Target, a type I restriction modification DNA specificity domain-containing protein from uncultured Sulfurovum sp.: MKLGEIADVVKGAYLFEGGKAKKTYMYKELSMLALEPVAFLDERKVIVVDATQKVSASQLTRAGDVVVSLYSPMIACYVEKAQEGYVVPHYMSIIRVKSHLRLDSRFIVHFINSVRGRRILLKTSEDFSSSRPTTLPIRALKEVELLAGANNLMENT

Starting minibinder: MSLRERFRELHEKLRDIYRAARDEALSTGRESVSPSDYFSDGEGKIILELYSLNFLVLLEIFESEQ

In silico complex, binder last:
Amino acid sequence: MKLGEIADVVKGAYLFEGGKAKKTYMYKELSMLALEPVAFLDERKVIVVDATQKVSASQLTRAGDVVVSLYSPMIACYVEKAQEGYVVPHYMSIIRVKSHLRLDSRFIVHFINSVRGRRILLKTSEDFSSSRPTTLPIRALKEVELLAGANNLMENT
Amino acid sequence: MSLRERFRELHEKLRDIYRAARDEALSTGRESVSPSDYFSDGEGKIILELYSLNFLVLLEIFESEQ
């Protein structure tokens, strides 16, 4: 069972600041510090950005989203209802459980943050790149096998 | 109680521990909280149980997808 089969993986937004632009759109963009608590999003850790273009609504946080850092270590946080409407930056991704599934995305959060989940993420990343990457490709994230290494679970405790 | 309900209960316990640590940090002027600030032996047990239940819940999802 691959992550891409149960969830949409949304790429974070790349924002261009206005500088001299006449019209801008103000956003609160999550910073890396927002993920520091691990599992729990600190929505106070934002950068205010006056962007030259509106972001896609799909790149704003929604309740039940999982926000994950694409940089190593890949930290995942759950988005609470009160934490909607923040821009997810390009070095993060949103994992959004498909709407027809009744899966609690907290299982994905704790999978990613676990020792087992991190080993699977790294292995999947290595299969997509011949070098040890500092970032995880979105395409690789969709290919993560949630049940991988089940027979080896006792060896990896 | 179902596996999903137990998992949610444990997650919510951990969230309450985090929130308490965040409130204490604010009251003492600290800007951020990491797992080292709210992890203890009790929280370690919660995390290990969450990981065990996580695997069982994923198996349940796989069975429902057939």

Nothing was measured at the bench; all structures and effects on binding are model predictions.

## Step 1: L58F

Following L58F, the binder was predicted to bind about as tightly as the starting design. In the second helix, L58 had packed against target L146, and the ring also reached M1, L103, F107 and F111. This nonpolar patch accommodated the larger side chain without evident benefit, and the substitution was not kept.

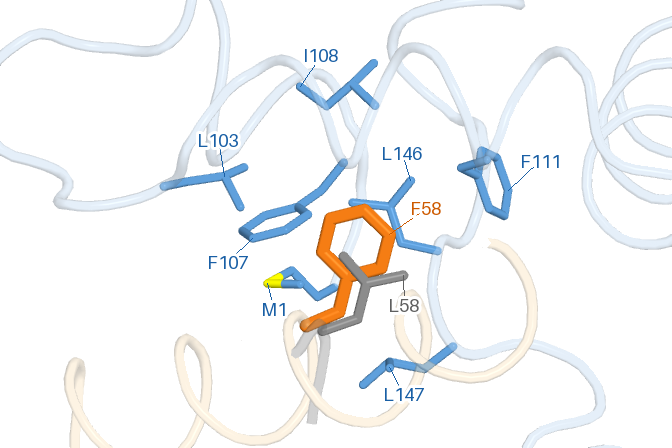
L58F near target M1, L103, F107, F111 and L146, with the old side chain gray, the new one orange and target residues blue. These views use one predicted model apiece and draw its polar contacts as dashes; only those that persist from model to model count as bonds in the text.

## Step 2: L59E

For the L59E variant, predicted affinity stayed level. Leucine at this second-helix position only grazed target L147, and glutamate only grazed L147 and A150. The charge was probably tolerated because it was scarcely buried. The starting design remained the current lead.

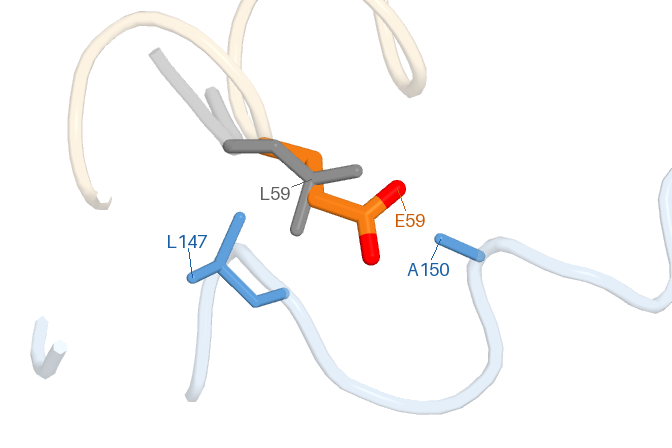
L59E beside target L147 and A150.

## Step 3: R4Q, E9L, S36R, N54A

This variant's modelled engagement with the target intensified. In the first helix, Q4 packed against target F107, which arginine had only brushed, while position 9 stayed out of contact. In the loop, R36 reached target V38, whereas serine had made no steady contact. In the second helix, A54 gave up asparagine's hydrogen bond to the target F107 backbone and its contact with F111, resting against F107 and H110.

A better fit around F107 may have helped, but no substitution could be credited alone. All four entered the current lead.

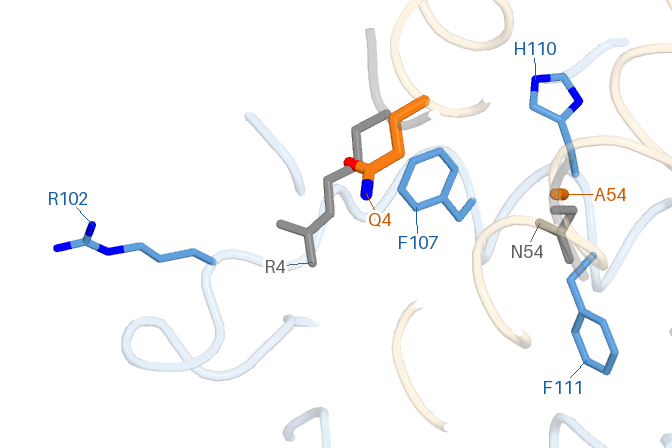
N54A and R4Q near target F107, H110 and F111.

## Step 4: R8F, R15Y, L26Y, L50Y

This variant behaved in the model as a severely compromised binder. In the first helix, F8 covered target D104, R106 and F107, Y15 forfeited a salt bridge to E80, and Y26 hydrogen-bonded to D42. In the second helix, Y50 hydrogen-bonded to target H110, while binder H11 lost its own bond to that residue.

The new contacts may not have made up for the lost polar pairings, though the cause was not isolated. The set was discarded.

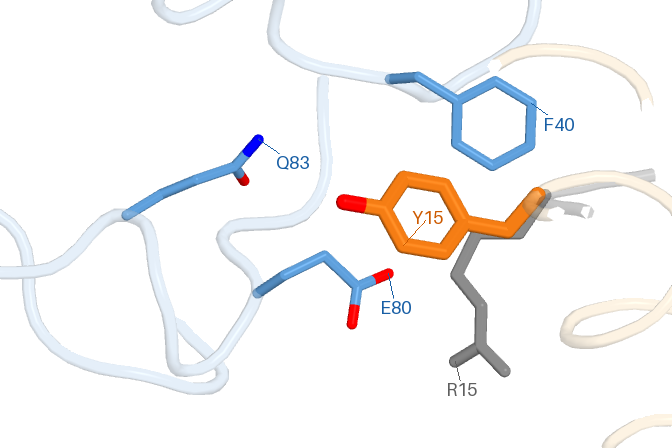
R15Y near target F40, E80 and Q83.

## Step 5: R19I

Following R19I, the binder was expected to bind less tightly than the current lead. R19, in the first helix, had only skimmed target E80; isoleucine made no steady contact, and the pose shifted. So faint a contact hardly explained the decline, although longer-range attraction to the acidic surface may have mattered. Arginine stayed.

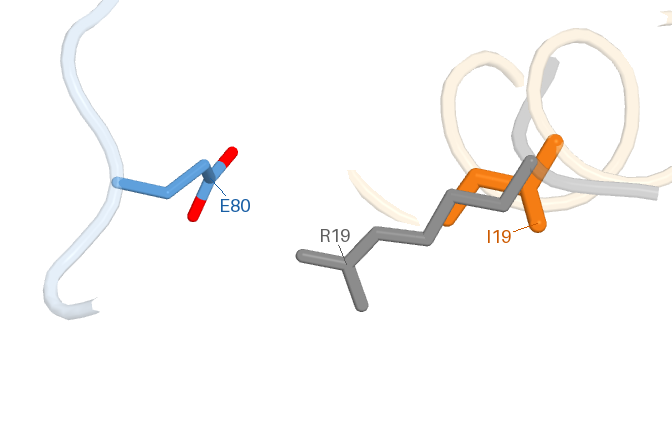
R19I near target E80.

## Step 6: R8F

For the R8F variant, computed affinity rose. In the current lead, this first-helix arginine had merely brushed target R106, a like charge. Phenylalanine packed against target D104, R106 and F107, plausibly replacing repulsion with a ring suited to both arginine and aromatic neighbours.

R8F was carried forward. Its gain here suggested that the loss in step 4 arose from the tyrosines or from the combination.

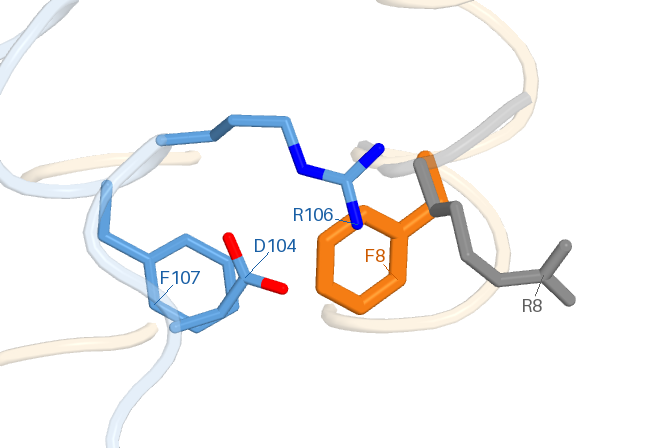
R8F beside target D104, R106 and F107.

## Step 7: L59F

The L59F variant's predicted engagement faded sharply. In the second helix, L59 now lay against target L147 and M154. The ring contacted H110, F111 and L147 in a shifted pose, and the salt bridge from binder E12 to target R106 was lost. Given the earlier tolerance of glutamate, rigid bulk seemed the likely problem. Leucine was retained.

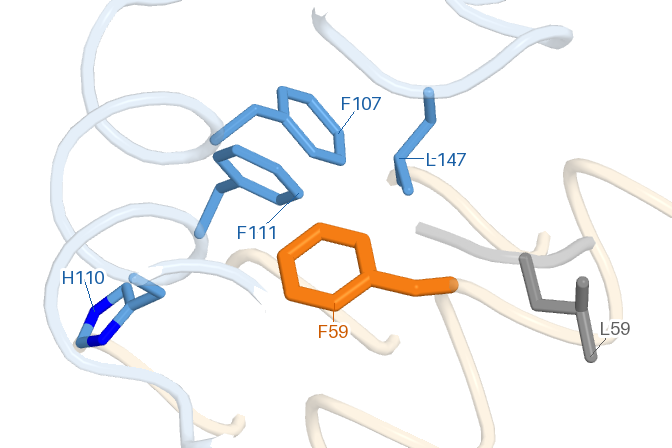
L59F near target H110, F111 and L147, with the old binder laid onto the new pose.

## Step 8: F8S, L14M, E31D, L59A

This variant was modelled as a weaker binder. S8 hydrogen-bonded to target R106 but lacked the ring's broad packing, and A59 drew back from L147 and M154. M14 in the first helix still met target F40, and D31 in the loop kept the backbone hydrogen bond to K45. Reduced packing at positions 8 and 59 was a plausible cause, and none of the set was kept.

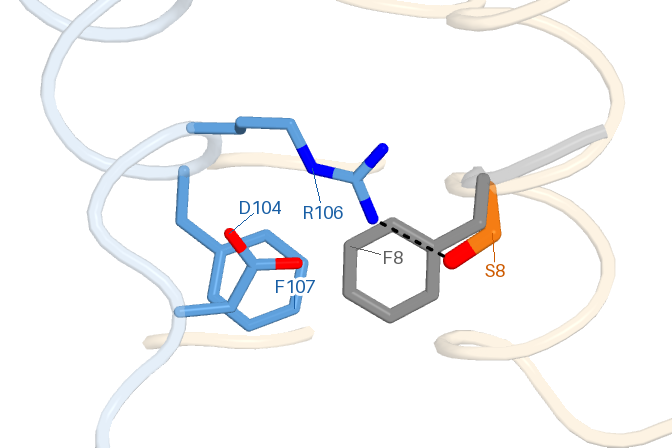
F8S near target D104, R106 and F107.

## Step 9: Q4R, F8R, R22Q, Y51L

Following these substitutions, the binder was predicted to bind far less tightly. R4 lost touch with target F107, and R8 formed a salt bridge with D104 but sat near the positive R106. In the first helix, Q22 traded salt bridges with target D42 and E43 for a hydrogen bond to D42. In the second, L51 kept target H110 but lost tyrosine's contacts with N113 and S114, including a hydrogen bond to the N113 backbone.

Undoing R8F probably contributed, but the other losses could not be separated. The current lead stood.

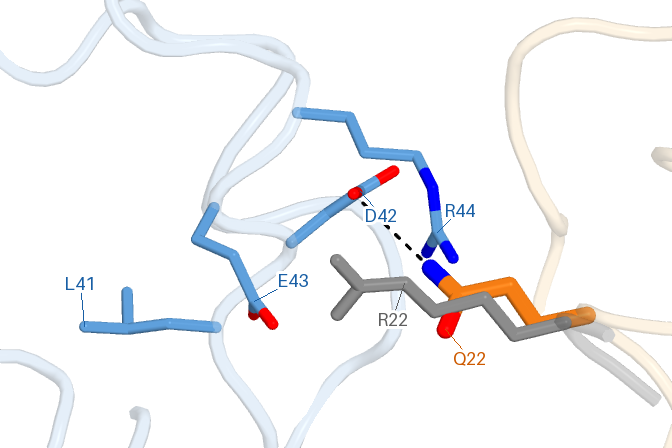
R22Q near target D42, E43 and R44.

## Step 10: Y18F

For the Y18F variant, expected affinity held level. Both rings packed from the first helix against target P37 and F40, suggesting that the hydroxyl added little in this design. Tyrosine stayed.

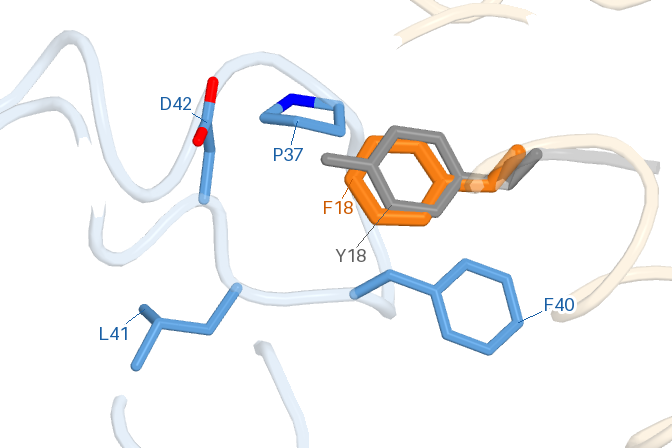
Y18F beside target P37 and F40.

## Step 11: Q4E, R19Y, L26M, E63L

This variant's computed engagement fell steeply. E4 still packed against target F107, and M26 skimmed R44 as leucine had. Y19 gave up the salt bridge R19 now made with target E80, instead packing against F40 and hydrogen-bonding to Q83 and the L41 backbone. L63, near the second helix's end, newly reached target L147, G149, A150 and L153.

As in step 5, the pose shifted when R19 was replaced, hinting that it helped position the binder, though the other substitutions confounded this. All were dropped.

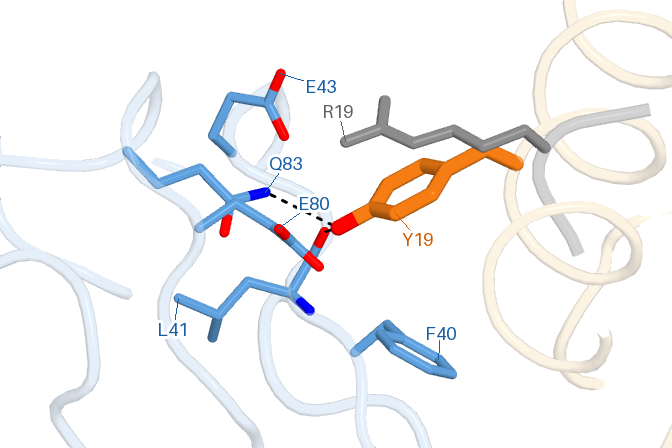
R19Y near target F40, L41, E80 and Q83.

## Step 12: Q4F, F7N, E31A, F62L

This variant behaved as a much poorer binder in the prediction, and adopted a different pose. F4 left target F107. In the first helix, N7 hydrogen-bonded to target D104 and still touched F107, but lost the ring's packing against R106 and H110. A31 lost the backbone bond to target K45. In the second helix, L62 only grazed target M1 and L101, where phenylalanine had packed against M1, I6 and L147.

Removing aromatic anchors from both helices may have unseated the binder. The set was rejected.

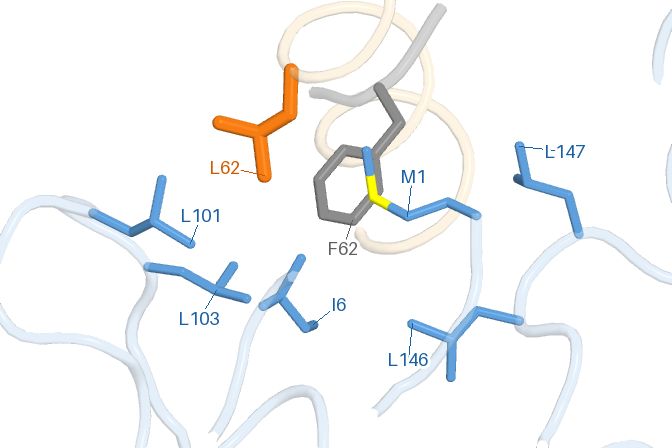
F62L near target M1, I6, L101 and L147.

## Step 13: R15K

Following R15K, the binder was expected to bind as tightly as the current lead. Lysine preserved the packing against target F40 and E80 and the salt bridge to E80, so either long, positive side chain appeared adequate. Arginine was left in place.

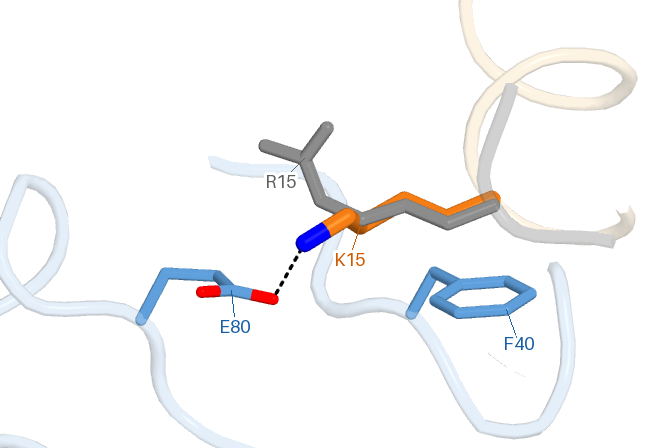
R15K beside target F40 and E80.

## Step 14: L14I

For the L14I variant, modelled affinity was essentially unchanged. Both isomers packed against target F40, which suggested that branching mattered little at this nonpolar contact. L14 remained.

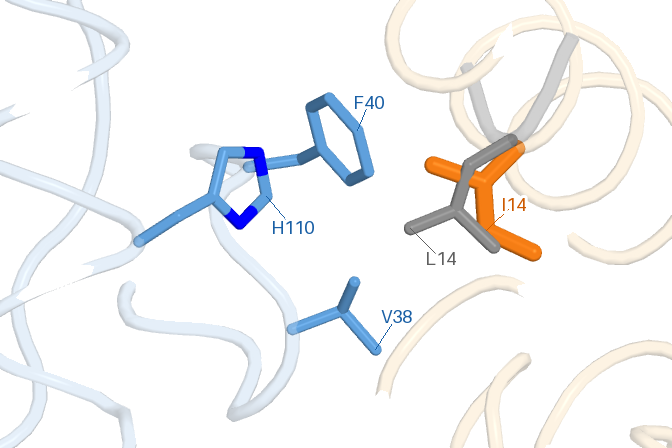
L14I beside target F40.

## Step 15: R22Y

The R22Y variant's predicted engagement strengthened. Arginine had formed salt bridges with target D42 and E43, but lay near the like-charged R44. Tyrosine packed against all three, and binder Y18 moved from target P37 to E36, V38 and L41. As at position 8, a ring seemed to suit a mixed-charge surface better than arginine did. R22Y joined the current lead.

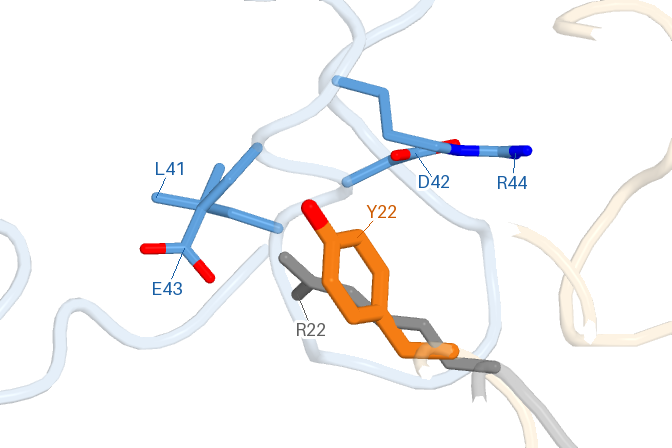
R22Y beside target D42, E43 and R44.

## Step 16: F7D, P35Y, V57Y, L59M

This variant was predicted to be a badly compromised binder, and no reliable pose emerged, so new contacts could not be read. F7 had packed against target R106, F107 and H110, V57 in the second helix against F107, and L59 against L147; P35 in the loop had made only glancing contacts. Losing the F7 ring or crowding F107 with Y57 were possible causes. The set was discarded.

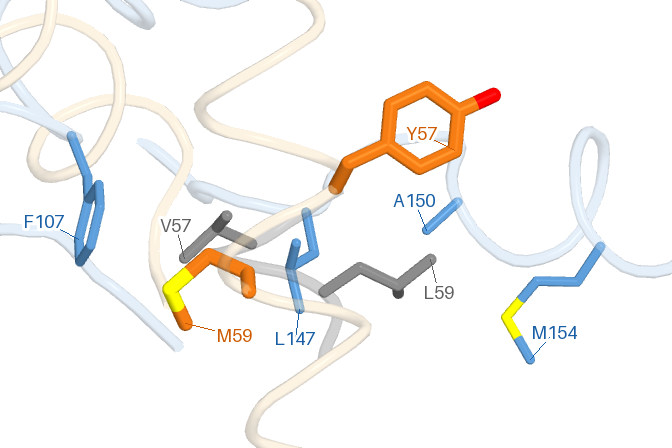
L59M and V57Y near target F107 and L147, with the variant laid onto the earlier design's pose.

## Final design

The best design came from step 15 and carried R4Q, R8F, E9L, R22Y, S36R and N54A. It was predicted to bind far better than the start, through a confidently modelled interface.

Final sequence: MSLQERFFLLHEKLRDIYRAAYDEALSTGRESVSPRDYFSDGEGKIILELYSLAFLVLLEIFESEQ

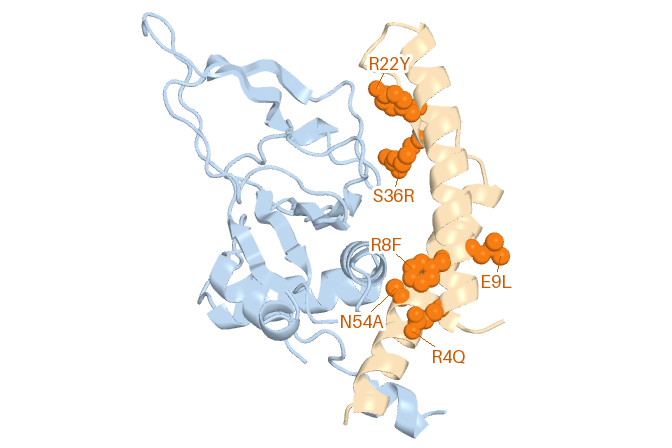
The final complex, with the target pale blue, the binder pale orange and side chains that differ from the start as orange spheres.

The predictions favored aromatic rings at binder positions 8 and 22, over the target's mixed-charge patches at D104/R106 and D42/E43/R44. These were the only substitutions that helped singly. Around target F107 and H110, the best design combined binder F7, Q4, a small A54, nonpolar V57, L58 and I61, and hydrogen-bonding H11 and Y51. Binder F55 and F62 extended the packing toward target L147, though none of these residues was shown individually to be essential.

Near target F40, the predictions accepted leucine or isoleucine at binder position 14 and either ring at 18. They supported keeping positive charge at 15 and 19, facing target E80 and E43. They argued against arginine beside target R106 or R44, phenylalanine at 59, and replacing R19. Extra contacts alone were a poor guide, since several variants gained them while their predicted binding fell.